Designing a minibinder for a YqcC family protein

The target is a YqcC family protein from Halomonadaceae.

Target sequence: MTQHQELREALSNLEAALQAADLWTIVQPEAKAFESTQPFCIDTMTLPQWLRFLLVPRLWSLIDAKATLPTNSQIAPAAEVYMQDYSLGARQSVVGALQKLDRVMNEGGRS

Starting binder: MRRVIRRLRRQIMAAIRIIRRLVRQNNPESRRSIRFLLRILRFLLREYRRHAGGDDEFREIVREAEEVMRYAYRFR

Every structure here, and the effect of every sequence change, comes from computation rather than measurement.

1. The binder bearing R21K and F43Q is predicted to perform like the reference, our best design so far and at present the starting binder. In its first helix, Arg21 only grazes the target's Glu80, and lysine makes no lasting contact. In its second, Phe43 rests against the target's loop residues Gln38, Ile42 and Asp43, whereas glutamine just brushes Gln38, Ile42 and Tyr82. The ring seems dispensable here, but we keep neither replacement.

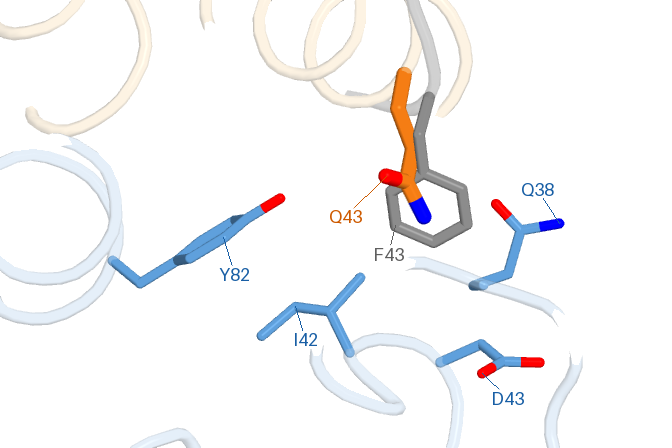
F43Q beside target Gln38, Ile42, Asp43 and Tyr82, with the old side chain gray, the new one orange and the target's residues blue. In every panel, a dashed line is a polar contact in that particular model; a bond that most other predictions lack is treated as absent in the text.

2. With R32E and F43V, the predicted binding is looser than the reference's. Reversing the charge at binder position 32, in the second helix, leaves it against the target's Asn72 but removes their hydrogen bond. The shorter Val43 holds target Gln38 and Ile42 and loses Asp43. Either loss could matter, and we drop both replacements.

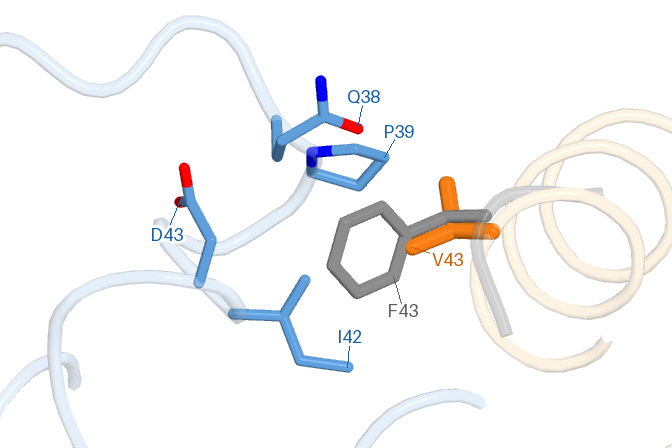
F43V with target Gln38, Pro39, Ile42 and Asp43.

3. The predicted effect of R21E and I40W is sharply reduced target engagement. Binder position 21 loses only its faint touch on target Glu80. In the second helix, Ile40 normally nestles against the target's Pro39, Phe40 and Ala78. Tryptophan gives up Pro39 and reaches Ile42 and Tyr82, while the binder's Phe43 loses Gln38. The bulky ring may disturb the fit, though the new negative charge could contribute. The reference stands.

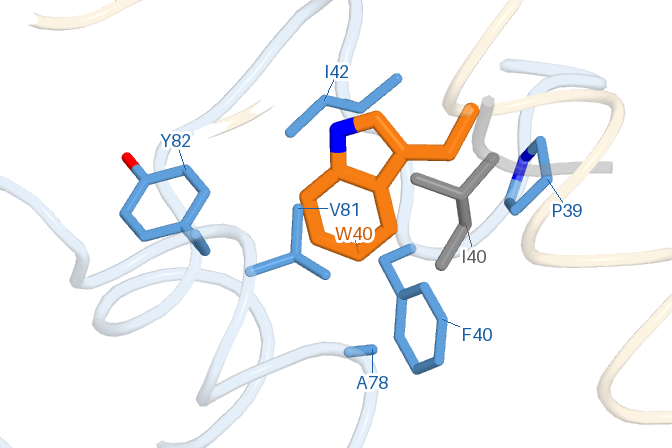
I40W among target Pro39, Phe40, Ile42, Ala78, Val81 and Tyr82.

4. When E29W and I40V are applied, the modelled binding should weaken. Tryptophan, in the binder's second helix, settles against target Gln74 and Asn106, which glutamate scarcely reached. Val40, one carbon smaller than isoleucine, keeps target Pro39 and adds Tyr82 but loses Phe40 and Ala78. Perhaps the new contacts cannot repay that lost hydrophobic packing. Neither replacement stays.

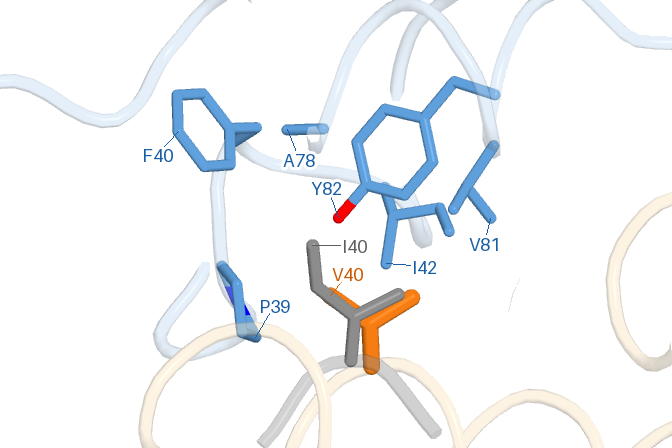
I40V with target Pro39, Phe40, Ile42, Ala78, Val81 and Tyr82.

5. With L22Y, the complex is predicted to hold together much as before. Leu22, in the binder's first helix, has no regular contact with the target, and even the longer tyrosine only skims its Pro77. This position appears peripheral, and we retain leucine.

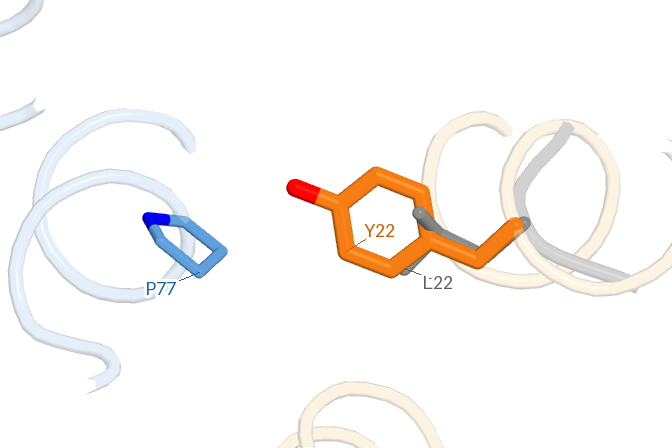
L22Y near target Pro77.

6. Consider R7K. Predicted affinity is neither clearly raised nor lowered. Arg7, early in the binder's first helix, lies against the target's Asp85 and forms a salt bridge with it. Lysine keeps the charge and the packing but not the bridge, which therefore seems to add little. The reference is unchanged.

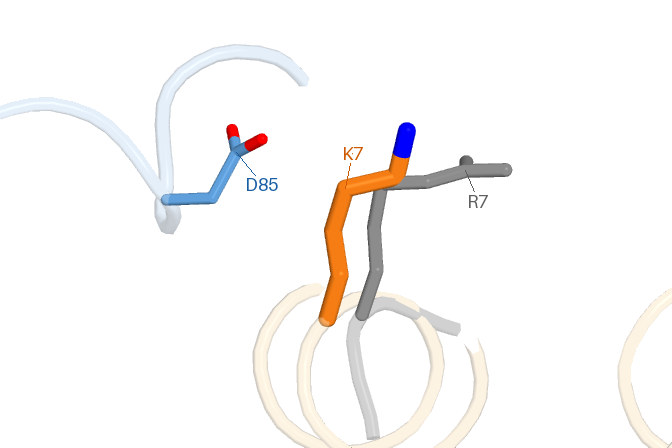
R7K beside target Asp85.

7. The mutant bearing R7N is also predicted to match the reference. Neutral asparagine trades the salt bridge for a hydrogen bond to the backbone of target Asp85, and the binder's Arg10 gains contact with Gln84. Position 7 apparently needs no positive charge, but with no gain we keep arginine.

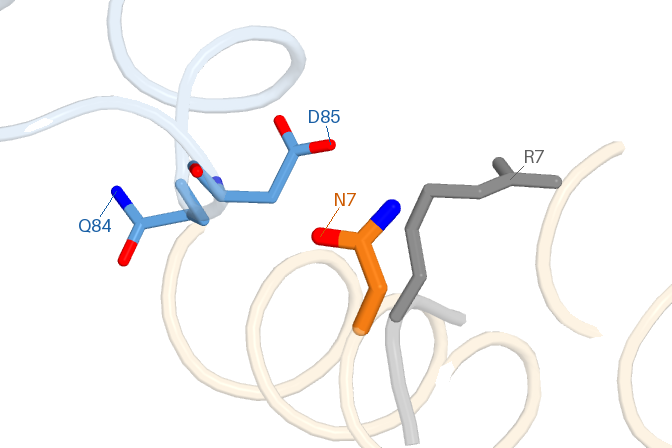
R7N with target Gln84 and Asp85.

8. For F36H with F43V, predicted binding is about on par with the reference. Phe36, in the binder's second helix, lies on target Gln74, and histidine adds Phe40. Val43 now meets only target Pro39, which the binder's Arg39 releases. Valine's being tolerated here points toward R32E as the trouble in mutant 2, unless histidine is compensating. We adopt neither replacement.

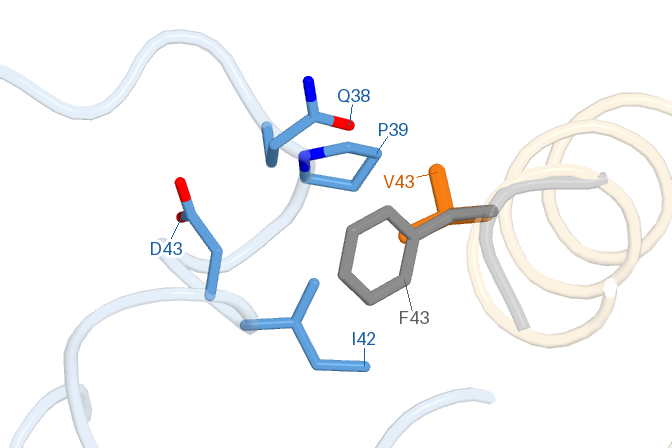
F43V alongside target Gln38, Pro39, Ile42 and Asp43.

9. With R7W and I40K, predicted engagement falls far below the reference's. The binder has no reliable placement, so we cannot read new contacts. Tryptophan removes the charge facing target Asp85, and lysine brings a charge to the nonpolar patch of Pro39, Phe40 and Ala78. Burying a charge is costly, making lysine the likelier culprit, but the pair cannot be separated. Both are discarded.

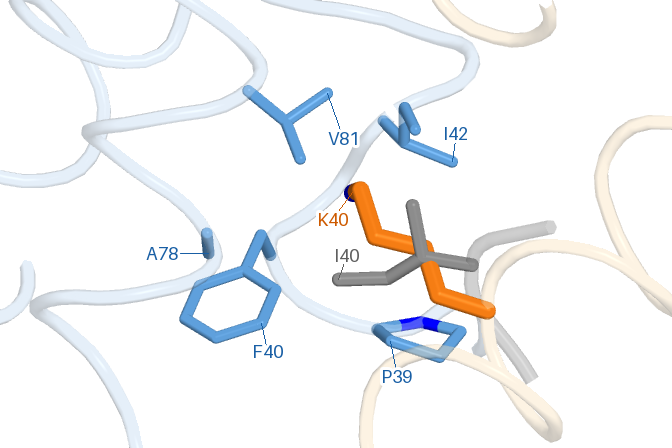
I40K with target Pro39, Phe40, Ile42, Ala78 and Val81.

10. Applying R10G and I40V is expected to weaken binding. Glycine removes a salt bridge from the binder's first helix to target Asp85, hardly reaches Gln84, and generally destabilizes helices. Val40 leaves all three of isoleucine's partners for target Tyr82. Binder Gln11 and Phe36 pick up packing on Tyr82 and Ala78, respectively, while Arg39 loses Pro39. Either replacement could be responsible, and neither is kept.

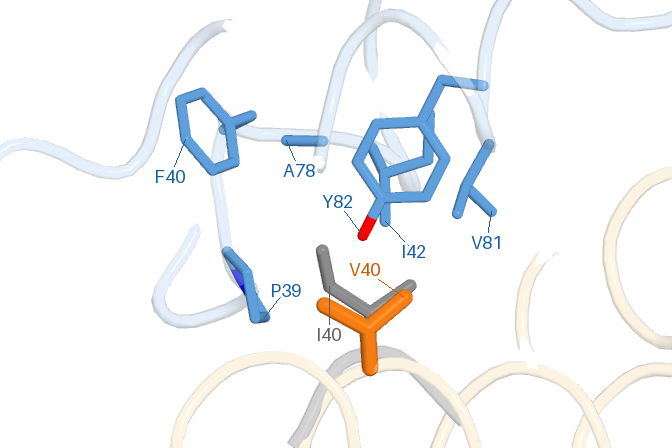
I40V amid target Pro39, Phe40, Ile42, Ala78, Val81 and Tyr82.

11. Owing to I18T, the modelled complex weakens. Ile18, in the binder's first helix, leans on Glu80 in the target's helix, while the smaller, polar threonine keeps no consistent contact. This position probably needs enough nonpolar length to span the gap, so isoleucine stays.

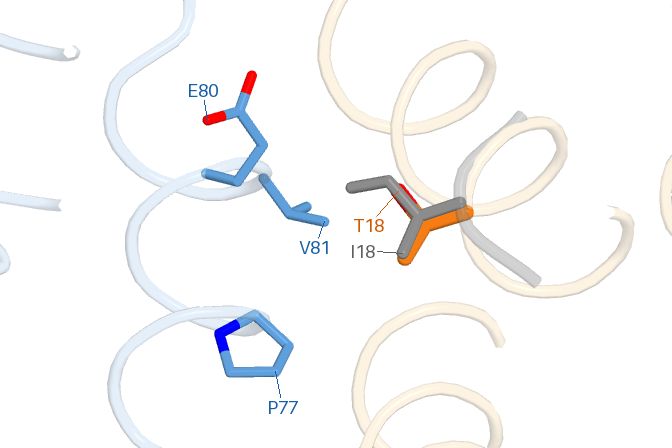
I18T facing target Pro77, Glu80 and Val81.

12. Consider I40L on its own. Predicted affinity is lowered. Leucine has isoleucine's size but branches farther from the backbone, and it abandons target Pro39, Phe40 and Ala78 for Val81 and Tyr82. Binder Arg10 and Ser33 gain packing on Gln84 and Gln74, without rescuing the mutant. We infer that shape matters here as well as hydrophobicity, and keep Ile40.

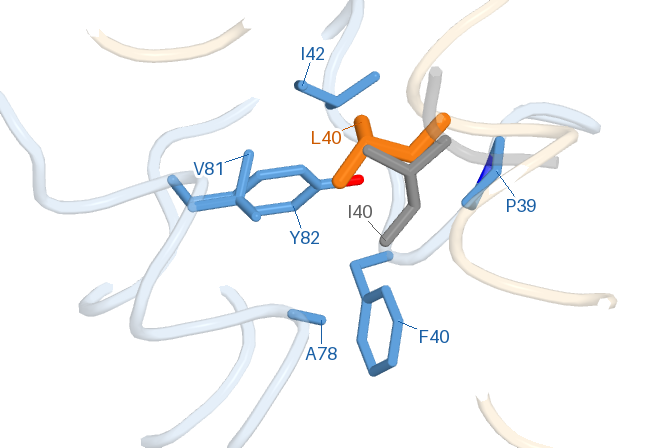
I40L among target Pro39, Phe40, Ile42, Ala78, Val81 and Tyr82.

13. The binder bearing L37Y is predicted to underperform the reference. Leu37, in the second helix, sits on the target's Pro77. Tyrosine keeps that contact, adds Ala78, and hydrogen bonds to the backbone of Gln74 and Ala78. But packing shifts along the binder's first helix, and its Arg32 and Ser33 lose their hydrogen bonds to Asn72 and Gln74. The larger ring may win its contacts at its neighbours' expense. Leucine remains.

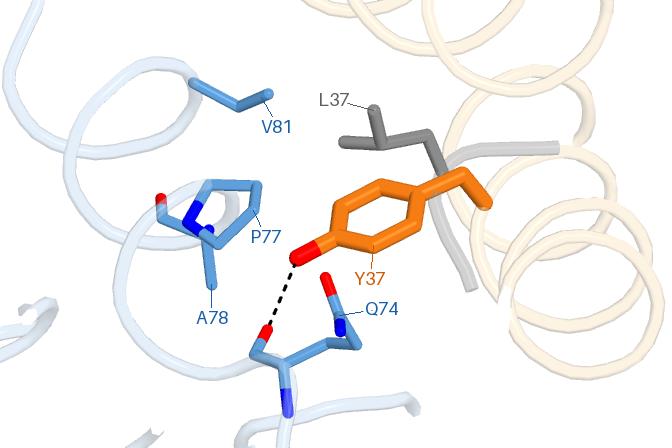
L37Y with target Gln74, Pro77, Ala78 and Val81.

14. With I18L and F43Y, predicted binding is tighter than the reference's. The binder's Leu18 keeps target Glu80 and adds Pro77, whose nonpolar ring suits it. Tyr43 holds Gln38 and Ile42 but not Asp43, and binder Arg32 and Ile40 lose packing on Asn72 and Pro39. Leucine's extra reach is a plausible explanation, though neither replacement is tested alone. This mutant becomes the reference.

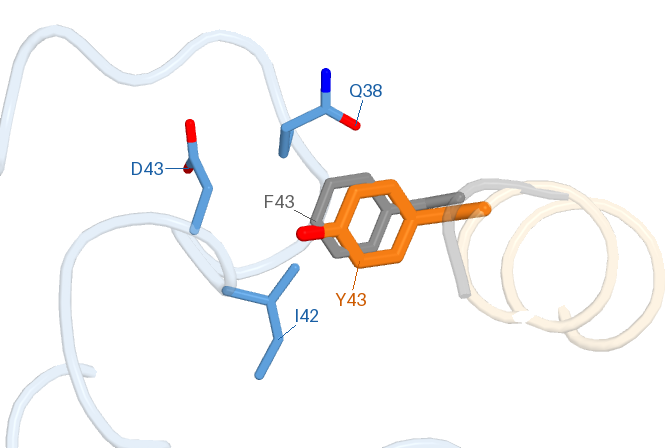
F43Y beside target Gln38, Ile42 and Asp43.

15. The predicted effect of A14S and S33F is a steep drop in engagement, with no trustworthy arrangement of the complex. In the reference, the binder's first helix puts Ala14 against target Gln84, and its second has Ser33 hydrogen bonded to Gln74. Serine adds polarity at the former site, while phenylalanine removes the hydroxyl and may crowd the latter. We cannot apportion the loss, and keep neither.

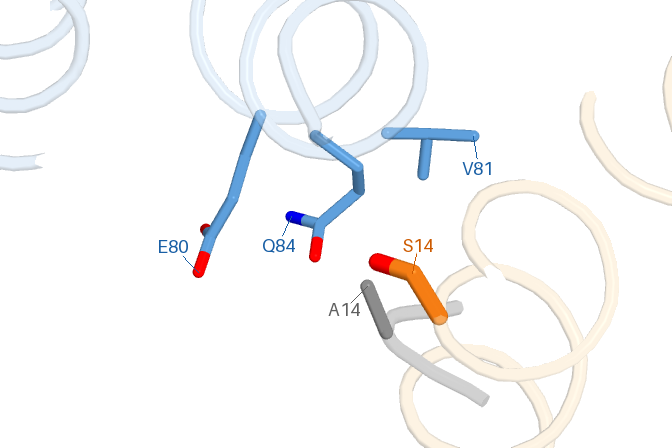
A14S near target Glu80, Val81 and Gln84.

16. When F36T is applied, the predicted binding strengthens. In the current reference, the binder's Phe36 touches target Phe40, Gln74 and Ala78. Threonine keeps only Phe40, but binder Arg32 now packs against Asn72 and Gln74, and Ile40 regains Pro39. A smaller side chain may let its neighbours settle more closely. We carry this replacement forward.

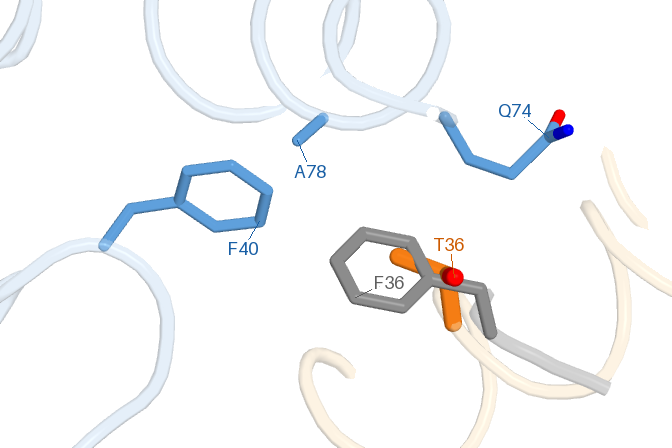
F36T with target Phe40, Gln74 and Ala78.

The best design overall thus carries I18L, F36T and F43Y. It is predicted to bind far better than the start, with a confidently modelled interface.

Final binder: MRRVIRRLRRQIMAAIRLIRRLVRQNNPESRRSIRTLLRILRYLLREYRRHAGGDDEFREIVREAEEVMRYAYRFR

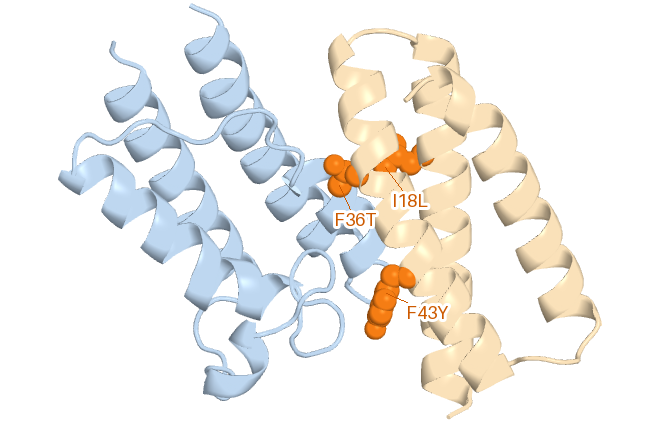
The whole final complex, with the target pale blue, the binder pale orange and side chains that differ from the start as orange spheres.

So what does this target want? The predictions favor nonpolar side chains of the right shape: binder Ile40 against target Pro39, Phe40 and Ala78, Leu37 on Pro77, and Leu18 across Pro77 and Glu80. They favor threonine over phenylalanine at binder position 36. Position 43 is more forgiving, with tyrosine in the best design.

Around this core, they support keeping the binder's small Ala14 and Ala15 against target Gln84 and Val81, and its polar partnerships: Arg10 with Asp85, Gln11 with the Tyr82 backbone, Arg32 with Asn72 and Ser33 with Gln74. None of these is tested singly. Binder positions 7 and 22 show some latitude.

The predictions argue against replacing Ile40, even conservatively, against a short polar residue at 18, and against tyrosine at 37. Extra contacts from one side chain seem worthwhile only when its neighbours keep their fit.